Q: What is the target, and where is the site?

A: It is a GTP pyrophosphokinase from Acidobacteriota, possibly just one domain. The site spans several loops and neighbouring helices, mixing charged and aromatic side chains.

Q: The target sequence is: MLAILRAATFAASAHVGQTRKGLPDPYINHPLRVAHLAAQAELGEDAVVAALLHDVVEDTTLTWDDLRLAGFTERAIALARLLTKWWESGDDDNERDKATYYARILADRDATLLKLLDRTDNLQDLVRIVAARRDFAEKYLKKTRREFAPLLERCDNTYVLQAFRERLTALESALDRRR

The starting nanobody is: QVQLQESGGGLVQAGGSLRLSCAASGSNFIIAYMGWYRQAPGKEREFVAGIGRNEIGSYADSVKGRFTISRDNAKNTVYLQMNSLKPEDTAVYYCAVKARDRGFFSYFDRDYERYWGQGTQVTVSS

How should I read the results?

A: All structures and binding effects here are computed, not measured. Each round is compared with the reference, the best design so far. Edited residues belong to the nanobody, numbered sequentially rather than by an antibody scheme.

Q: What comes of leucine in place of Arg53, with valine in place of both Arg102 and Tyr107?

A: The combination is predicted to be deleterious. In CDR2, Arg53 hydrogen-bonds to the target backbone at Val57, Thr60 and Leu62. Leucine's side chain cannot, a plausible cause, though the CDR3 edits may contribute.

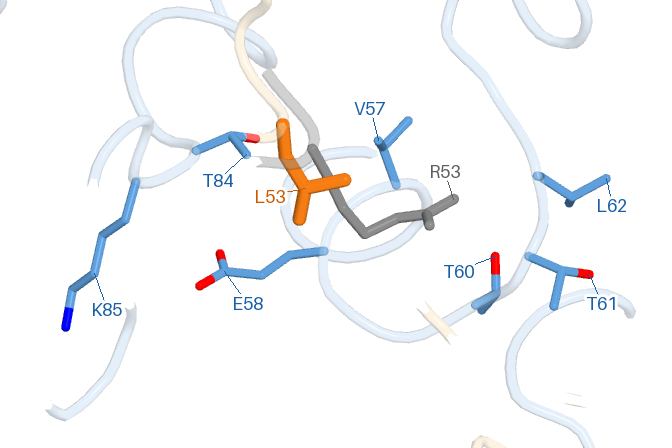
Leucine (orange) in place of Arg53 (gray), near target Val57, Thr60 and Leu62 (blue). Throughout, dashed lines are the polar contacts of just the one model drawn; the description keeps to bonds found in a majority of the models.

Q: And asparagine in place of Tyr107, histidine in place of Phe108 and glycine in place of Asp109?

A: These are predicted to be strongly deleterious, leaving no reliable pose. Phe108 normally lies against target Leu126, Ile129, Phe136 and Tyr140, a hydrophobic patch that may suit histidine poorly.

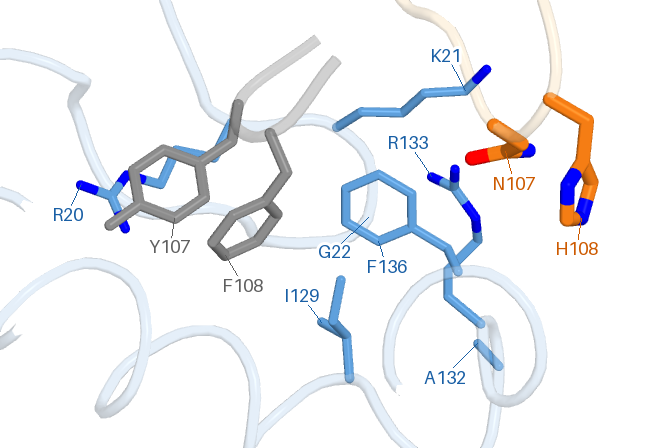
Histidine in place of Phe108 and asparagine in place of Tyr107, overlaid on the reference pose near target Arg20 and Phe136.

Q: What about glutamine in place of Tyr33, phenylalanine in place of Ile51 and arginine in place of Tyr107?

A: The prediction is strongly deleterious. Losing the CDR1 ring that meets target Trp86, Trp87 and Glu88 may matter, but no dependable pose shows why.

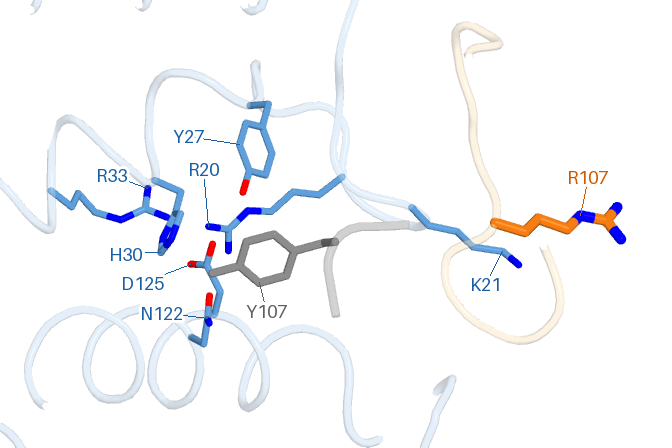
Arginine in place of Tyr107, overlaid on the reference pose near target Arg20 and Tyr27.

Q: Histidine in place of Tyr33, leucine in place of Gly103 and tyrosine in place of Phe104?

A: Together they are predicted to be beneficial, and all enter the reference. Leu103 rests against target Gly17 and adds a backbone hydrogen bond with Thr19, perhaps steadying CDR3. His33 retains target Trp87 and Glu88, and Tyr104 retains Lys21. No edit can take sole credit.

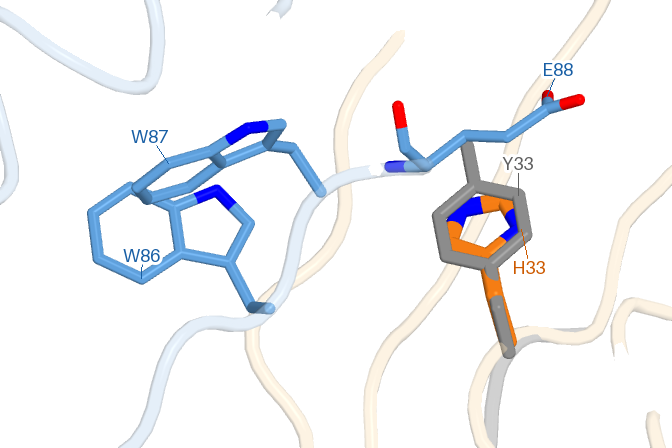
Histidine in place of Tyr33, beside target Trp86, Trp87 and Glu88.

Q: How do histidine in place of Ile30, arginine in place of Lys98 and glutamine in place of Leu103 fare?

A: They are predicted to be strongly deleterious, and the nanobody's placement becomes uncertain. Polar replacements may disrupt the packing of Ile30 against target Asp59 to Thr61, and of Leu103 against target Gly17.

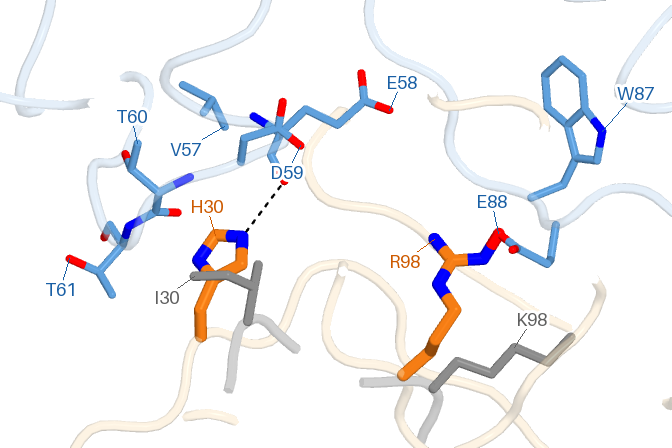
Histidine in place of Ile30 and arginine in place of Lys98, with target Asp59, Thr60 and Glu88.

Q: Alanine in place of Asn54, alone?

A: This edit is predicted to be beneficial and is kept. Alanine gives up a hydrogen bond to target Thr84 but preserves packing on Thr84 and Trp86 and a backbone bond to Arg81. Nanobody Glu55 gains contact with target Trp64. A smaller side chain may fit more easily, with less polar surface to bury.

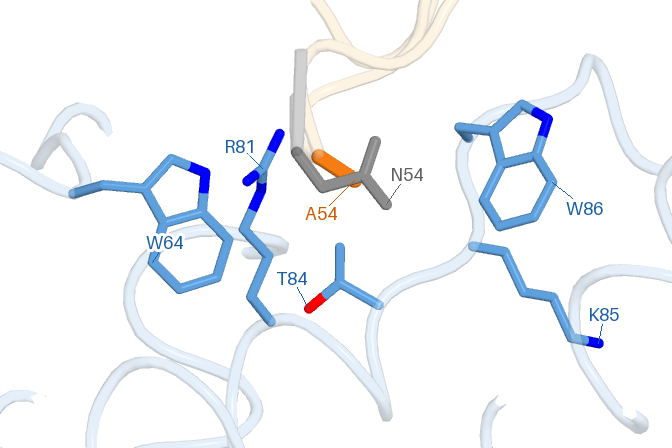
Alanine in place of Asn54, among target Arg81, Thr84 and Trp86.

Q: Asparagine in place of both His33 and Arg53, plus arginine in place of Ser58?

A: That set is predicted to be strongly deleterious, with no trustworthy pose. Asparagine probably cannot reach Arg53's backbone partners, and Ser58's hydrogen bond to target Asp97 is also at risk.

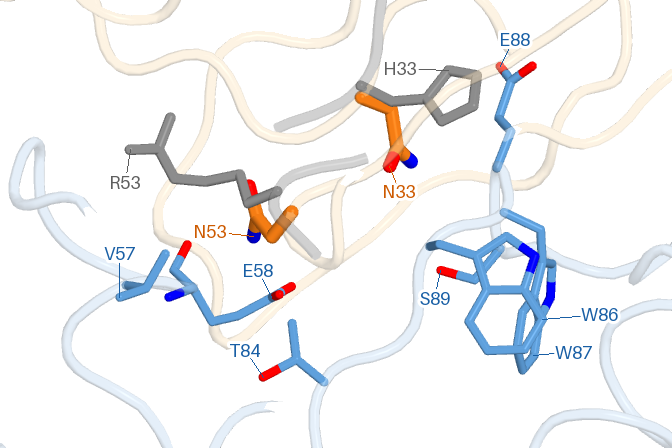
Asparagine in place of Arg53 and His33, overlaid on the reference pose near target Val57 and Trp87.

Q: What does tyrosine in place of Gly52 do?

A: It is predicted to be strongly deleterious, and no convincing complex forms. Gly52 bonds backbone to backbone with target Trp86, an approach that probably leaves no room for a ring.

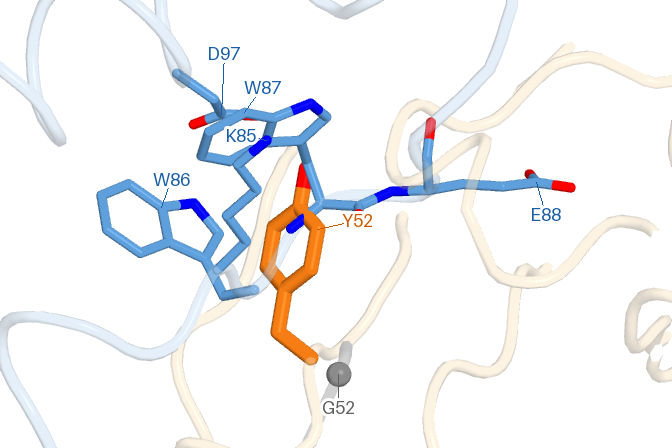
Tyrosine in place of Gly52, overlaid on the reference pose near target Trp86 and Asp97.

Q: And lysine in place of Gly52?

A: Lysine too is predicted to be strongly deleterious, with the pose unresolved. Since a flexible, charged chain also fares badly, bulk is the likely problem.

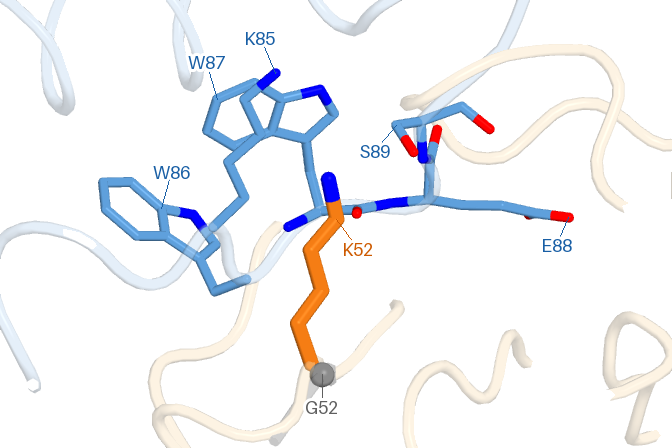
Lysine in place of Gly52, overlaid on the reference pose near target Lys85 and Trp86.

Q: Glutamate in place of both Gly57 and Arg110, with valine in place of Tyr107?

A: The predicted effect is deleterious. In this reference, Tyr107 touches target Arg20 and Tyr27 and hydrogen-bonds to Asn122. Valine loses that bond and the Tyr27 contact, which may outweigh Glu110's new contact with target Phe136. Glu57 finds no lasting partner.

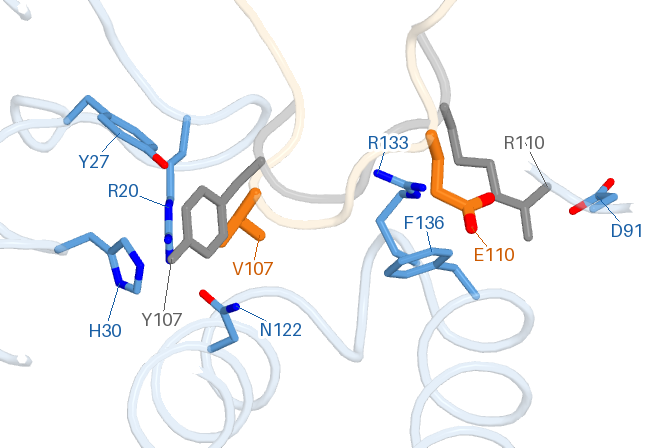
Valine in place of Tyr107 and glutamate in place of Arg110, with target Tyr27, Asn122 and Phe136.

Q: What about valine in place of Ile56, arginine in place of Leu103 and aspartate in place of Tyr107?

A: These are predicted to be strongly deleterious. Val56 still meets target Trp86, but CDR3 loses its backbone bonds to target Thr19 and Lys21, and Asp107 approaches the like-charged target Asp118. Either change could contribute.

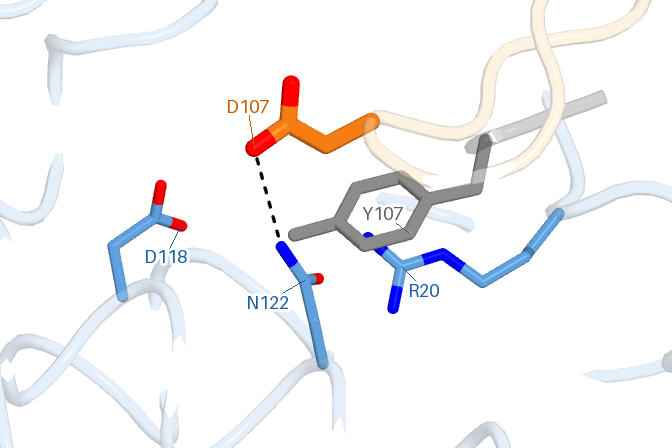
Aspartate in place of Tyr107 near target Asp118 and Asn122, with the reference overlaid on the new pose.

Q: Aspartate in place of Gly52, serine in place of Ala54 and glutamine in place of Leu103?

A: A strongly deleterious effect is predicted. The nanobody shifts, losing backbone bonds to target Trp86 and Thr19 along with its own His33's packing. This fits a need for glycine at 52, without isolating it.

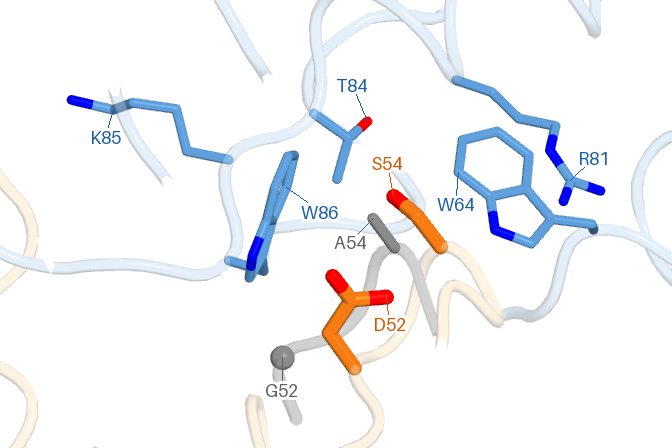
Serine in place of Ala54 and aspartate in place of Gly52, near target Arg81 and Trp86.

Q: Leucine in place of Ile51, asparagine in place of Arg100 and tyrosine in place of Arg110?

A: The trio is predicted to be deleterious. Tyr110 gains packing against target Phe136 and Tyr140, but Arg100's salt bridge to target Asp59 disappears, as does Tyr107's contact with target Tyr27. The added packing apparently cannot compensate.

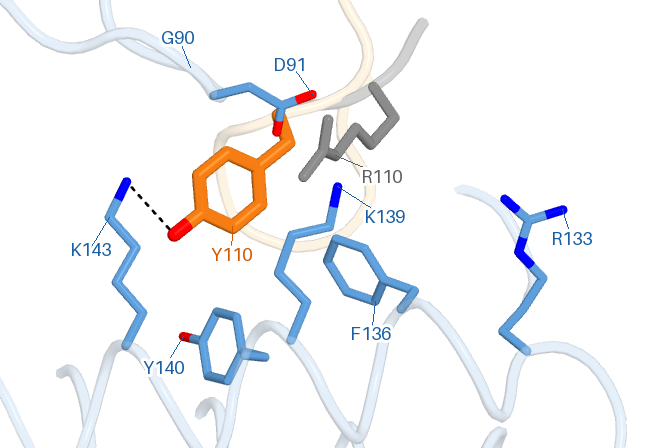
Tyrosine in place of Arg110, beside target Phe136, Tyr140 and Lys143.

Q: Leucine in place of both Ile30 and Tyr104, with valine in place of Arg53?

A: This round is predicted to be strongly deleterious. Both leucines preserve the earlier contacts, whereas valine loses arginine's hydrogen bonds to the target backbone, making position 53 the likeliest cause.

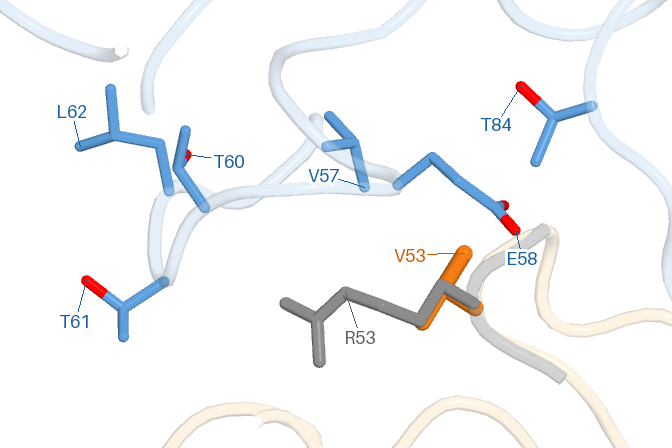
Valine in place of Arg53, near target Val57, Thr60 and Leu62.

Q: Glutamate in place of Lys98, lysine in place of Arg100 and leucine in place of Phe108?

A: The set is predicted to be beneficial and carries forward. Glu98 trades a salt bridge with target Glu88 for hydrogen bonds to target Ser89, despite the like charge nearby. Lys100 preserves the bridge to target Asp59. Leu108 touches less of the target but retains Phe136 and Tyr140, while nanobody Tyr107 reaches target Ile129. These mixed changes do not clearly explain the gain.

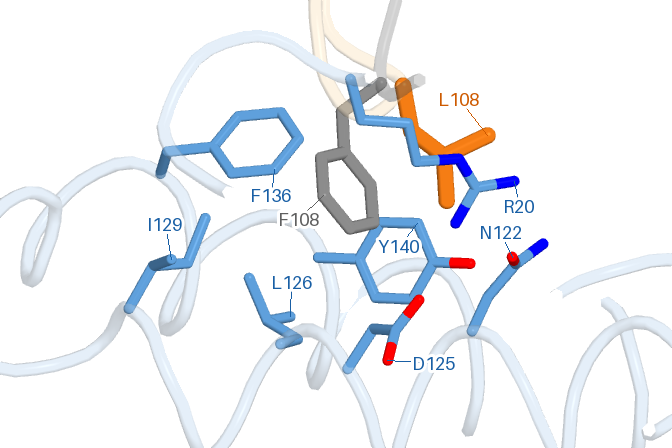
Leucine in place of Phe108, beside target Asn122, Phe136 and Tyr140.

Q: And aspartate in place of Tyr107 by itself?

A: It is predicted to be neutral, so tyrosine stays. Aspartate loses packing on target Leu23 and Ile129 and nears the acidic Asp55 and Asp59, but a salt bridge to target Arg20 and a hydrogen bond to Tyr27 may compensate. The earlier setback with this edit may therefore reflect its companions or a different reference.

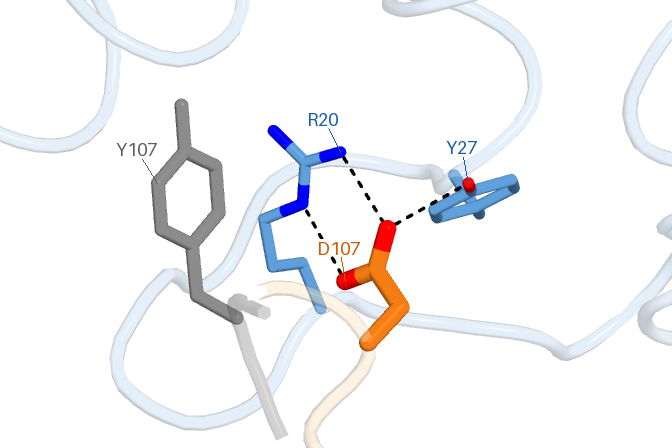
Aspartate in place of Tyr107 near target Arg20 and Tyr27, with the reference overlaid on the new pose.

Q: Which design is best overall?

A: It carries His33, Ala54, Glu98, Lys100, Leu103, Tyr104 and Leu108, and is predicted to be far better than the start, with a confidently modelled interface. Its sequence is: QVQLQESGGGLVQAGGSLRLSCAASGSNFIIAHMGWYRQAPGKEREFVAGIGRAEIGSYADSVKGRFTISRDNAKNTVYLQMNSLKPEDTAVYYCAVEAKDRLYFSYLDRDYERYWGQGTQVTVSS

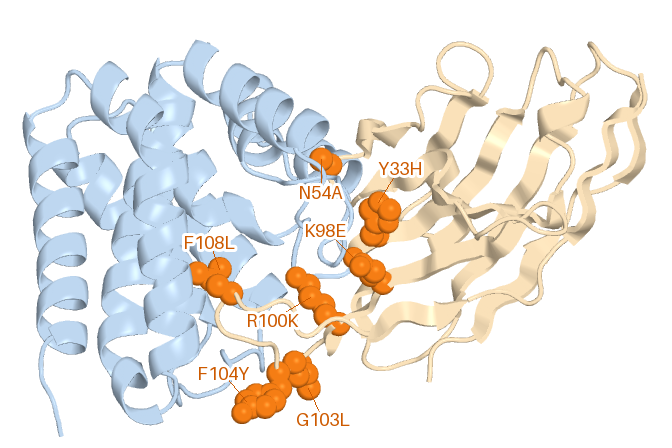
The final complex, with the target pale blue, the nanobody pale orange and changed side chains as orange spheres.

Q: What does this target want from a binder?

A: In CDR2, the predictions favor glycine at 52 against target Trp86, arginine at 53 to reach the target backbone around Thr60, and a small alanine at 54. In CDR3, they favor a positive charge at 100 facing target Asp59, backbone bonds from Leu103 and Phe105 to target Thr19 and Lys21, and a hydrophobic residue at 108 against target Phe136 and Tyr140. The favored designs keep a ring at 33, while 107 can accept tyrosine or aspartate in the final design.

The predictions argue against bulk at 52, shorter side chains at 53, glutamine or arginine at 103, and losing the charge at 100. Only positions 52, 54 and 107 are edited alone, so the other preferences are inferences from grouped edits and contacts.